Designing a minibinder against a Clostridium O-acetyl-ADP-ribose deacetylase

An arginine with a phenylalanine as its neighbour marks a loop-rich patch on the target, O-acetyl-ADP-ribose deacetylase from Clostridium (the sequence may cover just one domain). Nothing here is measured: every structure and outcome comes from a model that predicts protein structures.

Target sequence: MEYLIVNEDITTVKVDVIVNESNGVGYMGGILGKKFKLRGTTQSIQYATRGSVEREAERICKSRRRRKKHLPGCRFGYNPGEIFVTNAGNLEAKYIIHAVTVRLPGMHSNINIVKKLIPKIISKAYELDVNSIAVPLIGIQSGRIPKDEVIMFYKEFFRCVRCVHVVIVDRF

Starting binder: MSSSSSDLEAAAVAIMGYLKEKQIEKAAKIIANMSGKDFAKVLEKLEKKLDKESLEKRLKKLDEYLEKQ

Backbone model:
Amino acid sequence: MEYLIVNEDITTVKVDVIVNESNGVGYMGGILGKKFKLRGTTQSIQYATRGSVEREAERICKSRRRRKKHLPGCRFGYNPGEIFVTNAGNLEAKYIIHAVTVRLPGMHSNINIVKKLIPKIISKAYELDVNSIAVPLIGIQSGRIPKDEVIMFYKEFFRCVRCVHVVIVDRF
Amino acid sequence: MSSSSSDLEAAAVAIMGYLKEKQIEKAAKIIANMSGKDFAKVLEKLEKKLDKESLEKRLKKLDEYLEKQ
Repeated sequence: MEYLIVNEDITTVKVDVIVNESNGVGYMGGILGKKFKLRGTTQSIQYATRGSVEREAERICKSRRRRKKHLPGCRFGYNPGEIFVTNAGNLEAKYIIHAVTVRLPGMHSNINIVKKLIPKIISKAYELDVNSIAVPLIGIQSGRIPKDEVIMFYKEFFRCVRCVHVVIVDRF
Repeated sequence: MSSSSSDLEAAAVAIMGYLKEKQIEKAAKIIANMSGKDFAKVLEKLEKKLDKESLEKRLKKLDEYLEKQ
């Protein structure tokens, strides 16, 4: 089963699931991101959905914080290496899987976090019983990971993926 | 939960002071009471007060502390 690599805005890719590179609190750009199409995966989603996905993401992250604040690392919501799922708003996709690379906006990630996220993303896609998923190059900005290193890891991992069609979105 | 620009400036100064003095727990306490939106604004203010490398080092130590909490 092959994967595809495309250079398109992730919000225009025709798939059942879109993956977002997220922080642990669900912030996606606020009012400015609703008004202006800013660069990046999260920003494209925020602009296209006019903040509806951000509202659900923030609600879910607040709920996690409230339930789990006594656990290690959970004072703000989700930890790096965790995922959560929202609606996809007005997009054709059924779900957005938010892959948490950083605890708070502007913090930095690393390749080890990306390597933890990708298996969880695929496992969640199986759980959601979807046929296709669009995955951006996670960690290029947040972890300053060389693009070729991320692509090489994706190619190695996705070669073994069955039952879900993967579209790798190579766009900044 | 939105804060005024004056409140965010005061928070940025306090967080910077605690990070410089390696009082990570006190910085984390202030941040724990912020929305993600407010923290993004505070981070912009911190970027004006510290060079990028210094800020990255301090944020990394903060993140390591939070991971263990």

The binder has 69 residues and four helices, and the model cannot place it reliably on the target at the outset. Each round mutates the parent sequence, meaning the best design so far, and is compared with it. Residues belong to the binder unless assigned to the target.

Round 1. Asn33, in helix 2, has no known partner while the binder lacks a settled position. What does N33D do? Prediction: The mutation is neutral. It adds a negative charge with little change of shape, but placement stays uncertain and the parent sequence is kept.

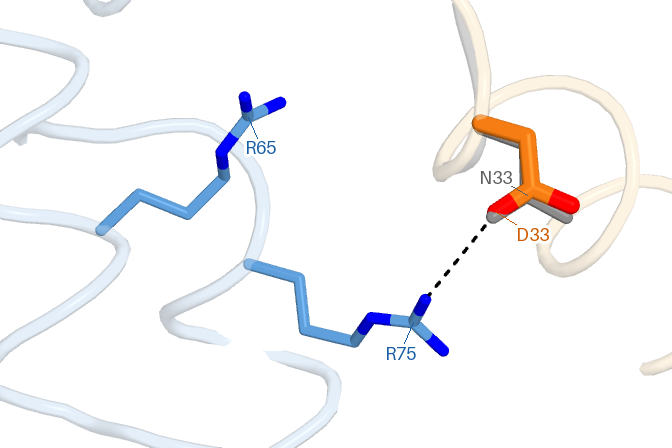
N33D near target Arg65 and Arg75, with the old side chain gray, the new one orange and target residues blue. Only one of the repeated predictions is pictured each time, with dashes for its possible hydrogen bonds; some don't hold up in repeat predictions, and the text doesn't count them.

Round 2. Leu62 and Leu66, in helix 4, also lack defined contacts. How do L62F and L66H fare together? Prediction: The variant is inferior by the score and is dropped. It has no reliable position either, so contacts cannot explain the loss. The rings may fit the helix bundle less well than leucines.

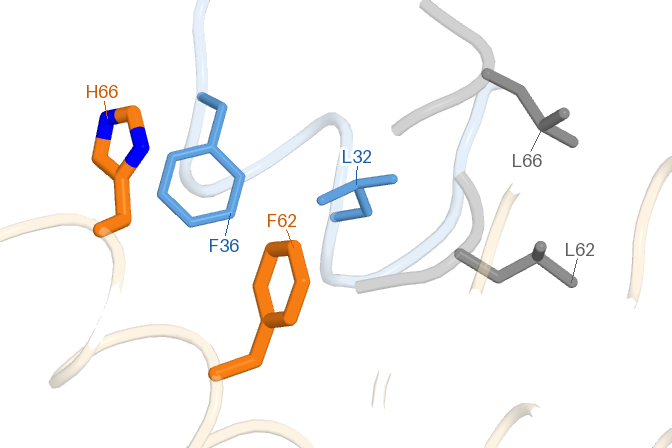
L66H and L62F with target Leu32 and Phe36, the old binder overlaid on the new pose.

Round 3. Neither Ala40 in helix 3 nor Glu67 in helix 4 has an assigned partner. What follows from A40Q with E67V? Prediction: The pair is neutral and is set aside. Adding an amide and removing an acid leaves the docking unresolved.

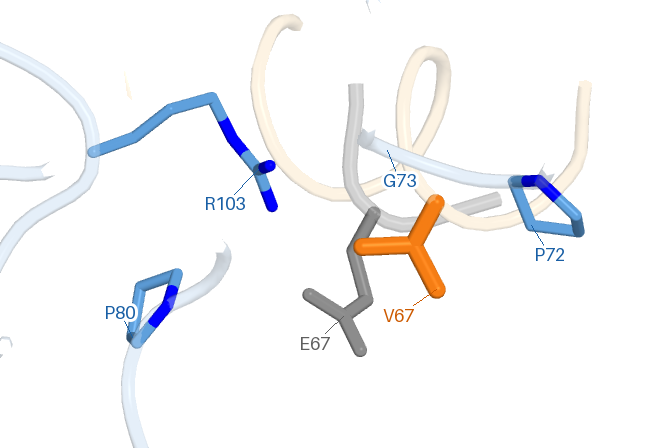
E67V with target Pro72, Gly73, Pro80 and Arg103.

Round 4. E67Q removes the same unpaired charge while preserving the side chain's size. Does it matter? Prediction: The score is about level, so Glu67 stays. With no dependable complex, this says little about the charge's role at an interface.

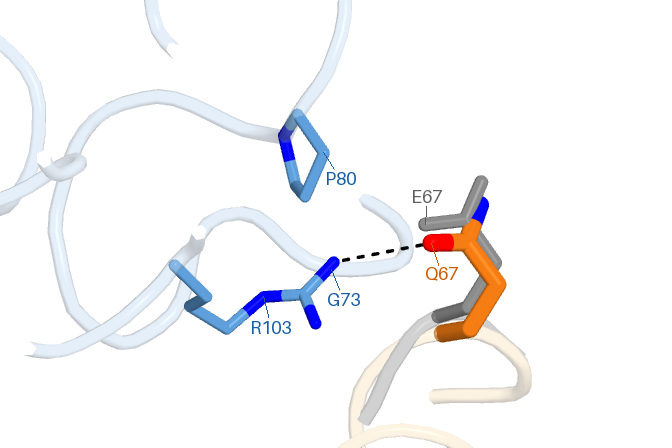
E67Q with target Gly73, Pro80 and Arg103.

Round 5. Leu43, in helix 3, has no established target contact. What is the effect of L43S? Prediction: The small polar serine is neutral and is not adopted. The binder's position remains undetermined.

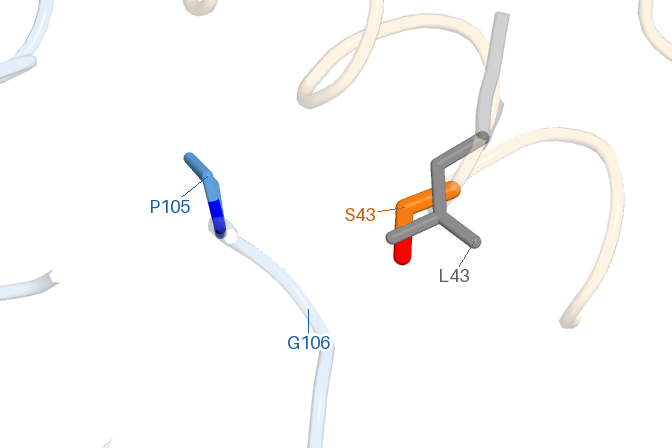
L43S beside target Pro105 and Gly106.

Round 6. A40H and E56A change helices 3 and 4 at positions without known partners. How does the variant compare? Prediction: It scores much like the parent sequence, which is retained. Contacts do appear: His40 rests against target Tyr27 and Pro105, and Ala56 grazes target His108. They bring no clear advantage.

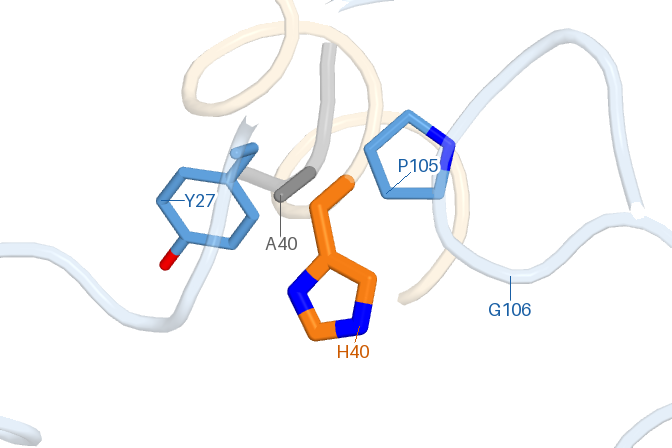
A40H with target Tyr27, Pro105 and Gly106.

Round 7. Ile31 in helix 2 and Phe39 in helix 3 have no defined contacts in the parent sequence. What happens with I31V and F39G? Prediction: The pair is deleterious and is discarded. No reliable complex emerges. Both mutations remove hydrophobic bulk and glycine favors helices poorly, so the fold may suffer.

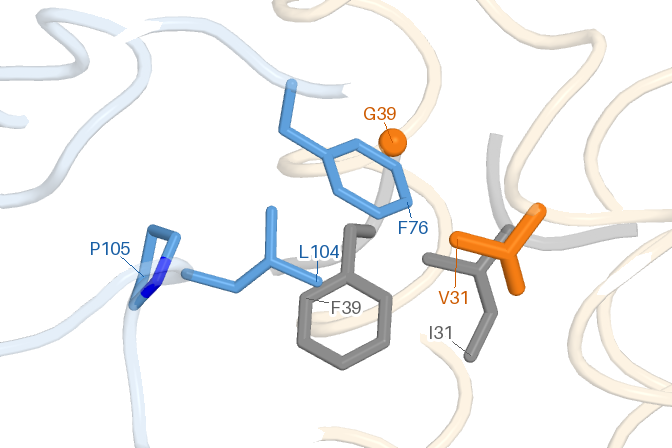
I31V and F39G with target Phe76, Leu104 and Pro105.

Round 8. Leu62 still has no assigned partner. What does L62Y do alone? Prediction: This variant is expected to bind more weakly, and leucine stays. Its placement is uncertain, but both designs with an aromatic ring here lose ground, suggesting that the position has limited room.

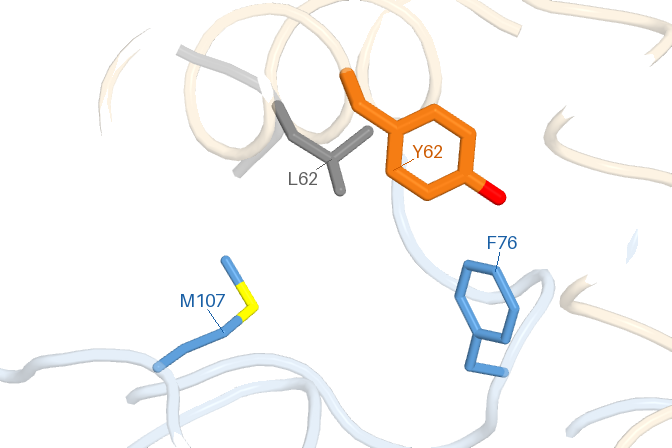
L62Y near target Phe76 and Met107.

Round 9. I31M and L43T revisit two residues with no settled contacts. What is their joint effect? Prediction: They are neutral and are not carried forward. The docking is still unclear, though methionine may be tolerated at position 31 because it preserves hydrophobic bulk.

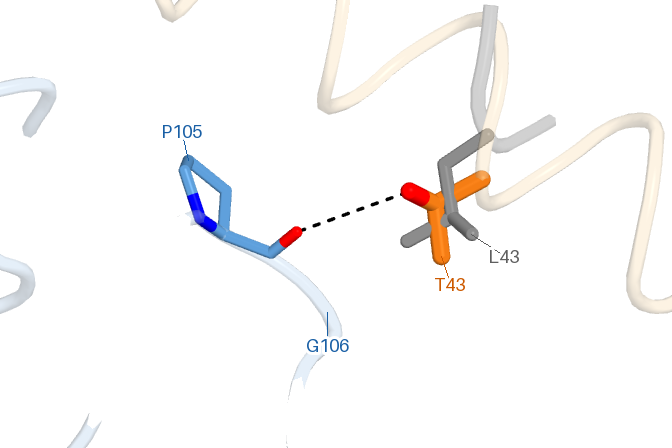
L43T beside target Pro105 and Gly106.

Round 10. Tyr65, in helix 4, has no identified partner. How does Y65M fare? Prediction: The score scarcely moves, and the parent sequence stands. Met65 makes no lasting contact with the target, which fits a position of little consequence for binding.

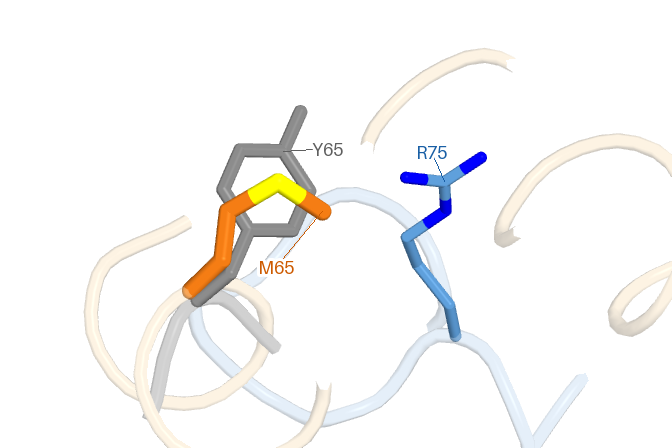
Y65M with target Arg75.

Round 11. Ala32, in helix 2, has no defined contact. What comes of A32E? Prediction: The variant is expected to bind far more tightly and becomes the parent sequence. Glu32 forms a salt bridge with target Arg75, lies against that arginine and target Phe76, and makes a backbone hydrogen bond with target Arg65. This single mutation earns the credit. Its carboxylate probably anchors the binder on a basic patch that alanine can neither reach well nor pair with.

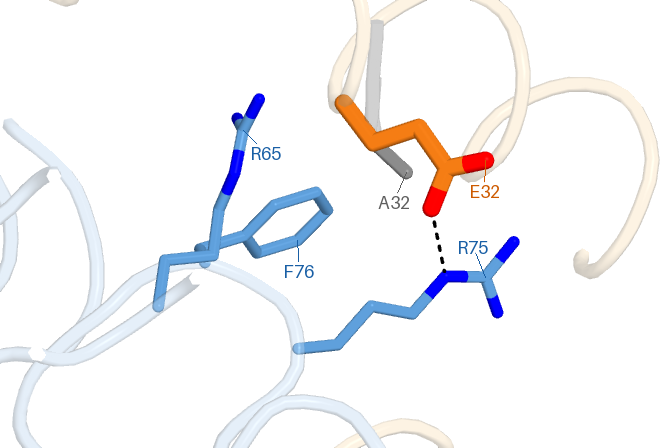
A32E with target Arg65, Arg75 and Phe76.

Round 12. In the parent sequence, Glu25 in helix 2 forms a salt bridge with target Arg75, and Glu67 forms one with target Arg103. What do E25D and E67L do? Prediction: Together they are deleterious, and neither is kept. Asp25 retains its bridge, whereas Leu67 only brushes target Pro72, Gly73, Asn79 and Arg103. Leu43 gains packing on target Gly106, but Leu62 leaves target Met107 and Asp63 loses a backbone hydrogen bond with target Arg103. Helix 4 may sit less well, though either mutation could be responsible.

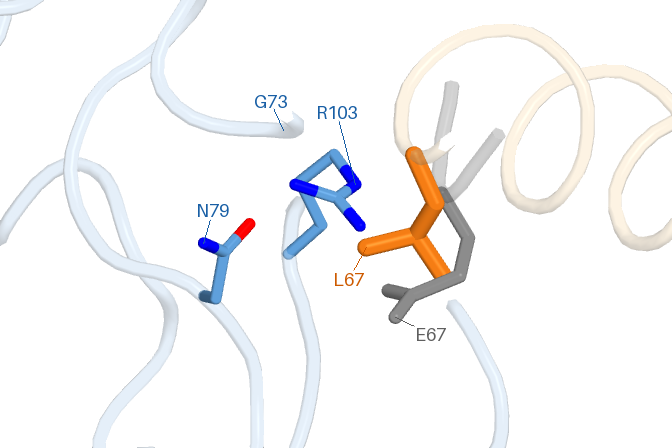
E67L with target Gly73, Asn79 and Arg103.

Round 13. Glu32 pairs with target Arg75, while Glu44 in helix 3 has no persistent target contact. How do E32L and E44V compare? Prediction: The variant is far inferior by the score and is rejected. Leu32 keeps the packing and backbone hydrogen bond but cannot form the salt bridge, and Val44 stays clear of the target. The Glu25 bridge and Asp63 hydrogen bond also disappear, although Ala40 gains contact with target Pro105. Taken with round 11, this suggests that position 32 needs its charge, though E44V may contribute to the loss.

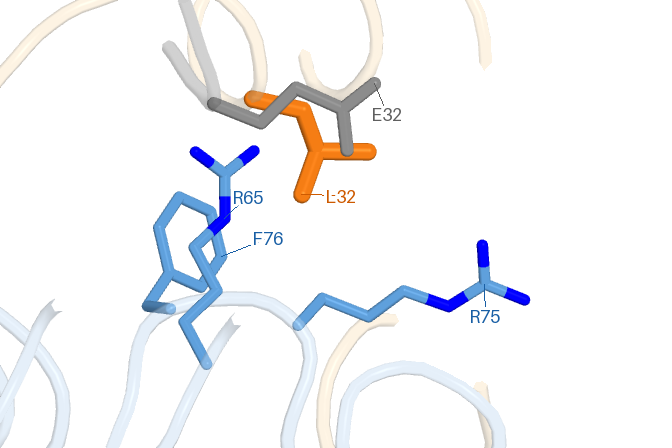
E32L with target Arg65, Arg75 and Phe76.

Round 14. Ala28 in helix 2 skims target Arg75 and Phe76, and Leu66 sits against target Phe76 and Arg103. What results from A28P with L66F? Prediction: Weaker binding is expected, so the parent sequence remains. Phe66 additionally reaches target Met107 and Leu43 meets target Gly106, but Pro28 has no stable contact and Glu25 loses its salt bridge. Proline may distort helix 2, or the larger ring may shift the binder.

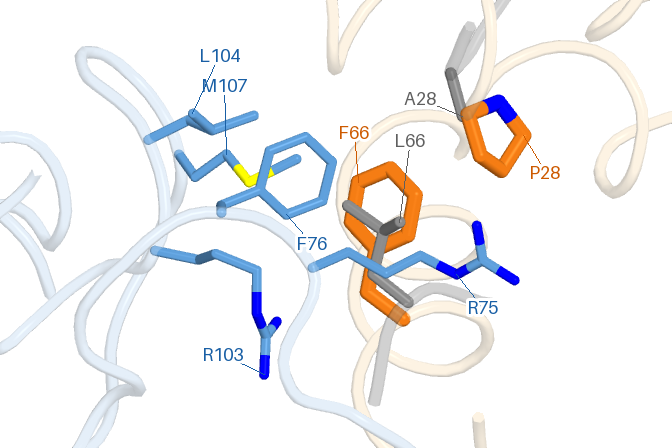
L66F and A28P with target Arg75, Phe76, Arg103, Leu104 and Met107.

Round 15. Glu56 packs against and hydrogen-bonds to target His108 and forms a salt bridge with target Arg144; Glu67 pairs with target Arg103. What is the effect of E56Q and E67A? Prediction: The pair is beneficial, and both are carried forward. Gln56 stays against target His108 and hydrogen-bonds to the backbone of target Gly106, while Ala67 lightly touches target Pro72, Gly73 and Arg103. Both salt bridges are gone, so the loss of Glu67's bridge need not explain round 12. An amide, which can donate hydrogen bonds, may suit this loop better than an acid, but neither mutation is isolated.

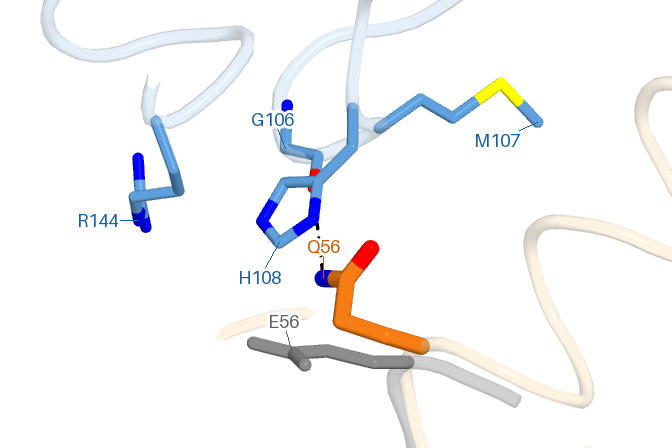
E56Q with target Gly106, Met107, His108 and Arg144.

Round 16. In helix 2, Lys29 grazes target Arg75 and Ile30 has no regular target contact. Leu43 now rests on target Gly106, and Leu66 on target Phe76 and Arg103. How do K29N, I30V, L43H and L66I fare? Prediction: The variant is superior by the score and becomes the parent sequence. Asn29 hydrogen-bonds to target Arg75, His43 adds a hydrogen bond to the backbone of target Gly106, and Val30 remains out of contact. Ile66 extends its packing to target Gly73 and Arg75, with a main-chain hydrogen bond to that glycine. Elsewhere, Gln69 hydrogen-bonds to target Arg75 and Ala40 meets target Pro105. Removing a positive charge beside the arginine plausibly helps, as may the new hydrogen bonds, but the credit cannot be divided.

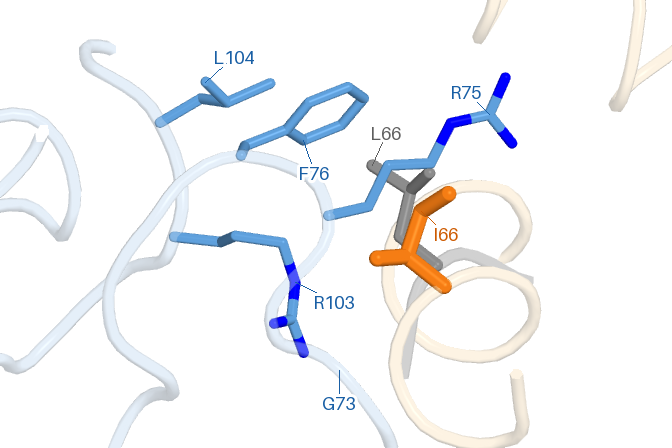
L66I with target Gly73, Arg75, Phe76, Arg103 and Leu104.

Round 17. Met16 in helix 1 makes no sustained target contact, and Lys37 in helix 3 lies against target Tyr27. What do M16K and K37E do? Prediction: Tighter binding is expected, and both are kept. Lys16 stays off the interface and Glu37 still lies against the tyrosine, so these contacts do not explain the gain. A more negative helix 3 may suit the basic target surface.

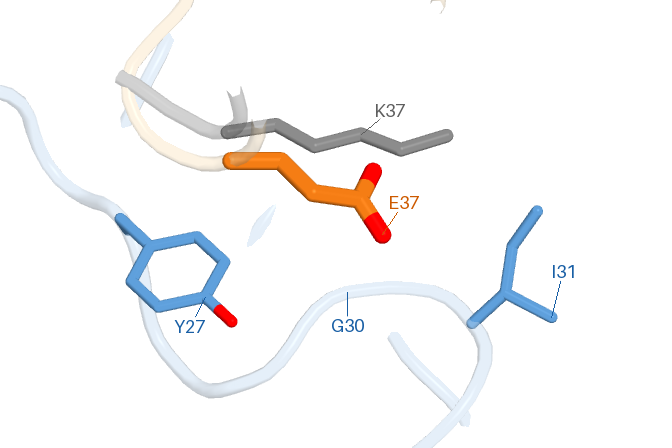
K37E with target Tyr27, Gly30 and Ile31.

The round 17 design is the best overall. It is far superior to the start by the score, and its interface is modelled with confidence. It carries M16K, K29N, I30V, A32E, K37E, L43H, E56Q, L66I and E67A.

Final binder: MSSSSSDLEAAAVAIKGYLKEKQIEKAANVIENMSGEDFAKVHEKLEKKLDKESLQKRLKKLDEYIAKQ

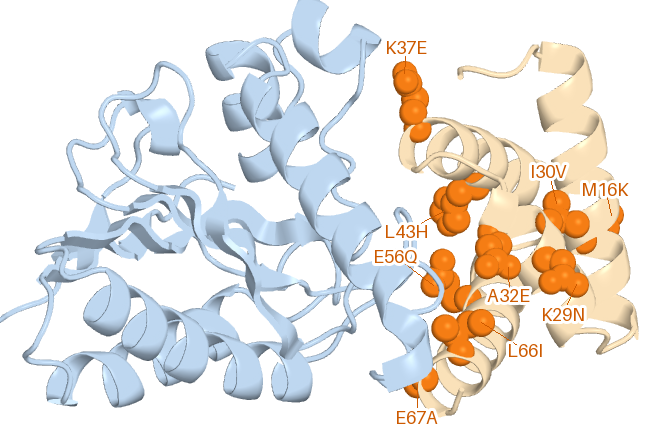
The final complex, with the target pale blue, the binder pale orange and side chains that differ from the start as orange spheres.

Above all, the predictions favor glutamate at binder position 32, which in the final model forms salt bridges with target Arg65, Lys68 and Arg75. They also favor acidic or polar partners around target Arg75, supplied by Glu25, Asn29 and Gln69, while Asp63 pairs with target Arg103.

Hydrophobic side chains fill out the modelled interface: Ile31 on target Phe76 and Leu104, Phe39 on target Leu104 and Pro105, Leu62 on target Met107, and Ile66 across target Gly73, Arg75, Phe76 and Arg103. His43 and Gln56 provide hydrogen bonds to the backbone of target Gly106, and Glu37 and Ala40 rest on target Tyr27. Support for these choices is less direct, since they are either inherited or introduced in groups.

The predictions argue against losing the charge at position 32 or placing an aromatic ring at 62. On the evidence of paired mutations alone, they also disfavor rings at 66, proline at 28, shrinking positions 31 and 39 together, and combining Asp25 with Leu67. They favor protecting the salt bridges to target Arg75, while those from positions 56 and 67 appear dispensable.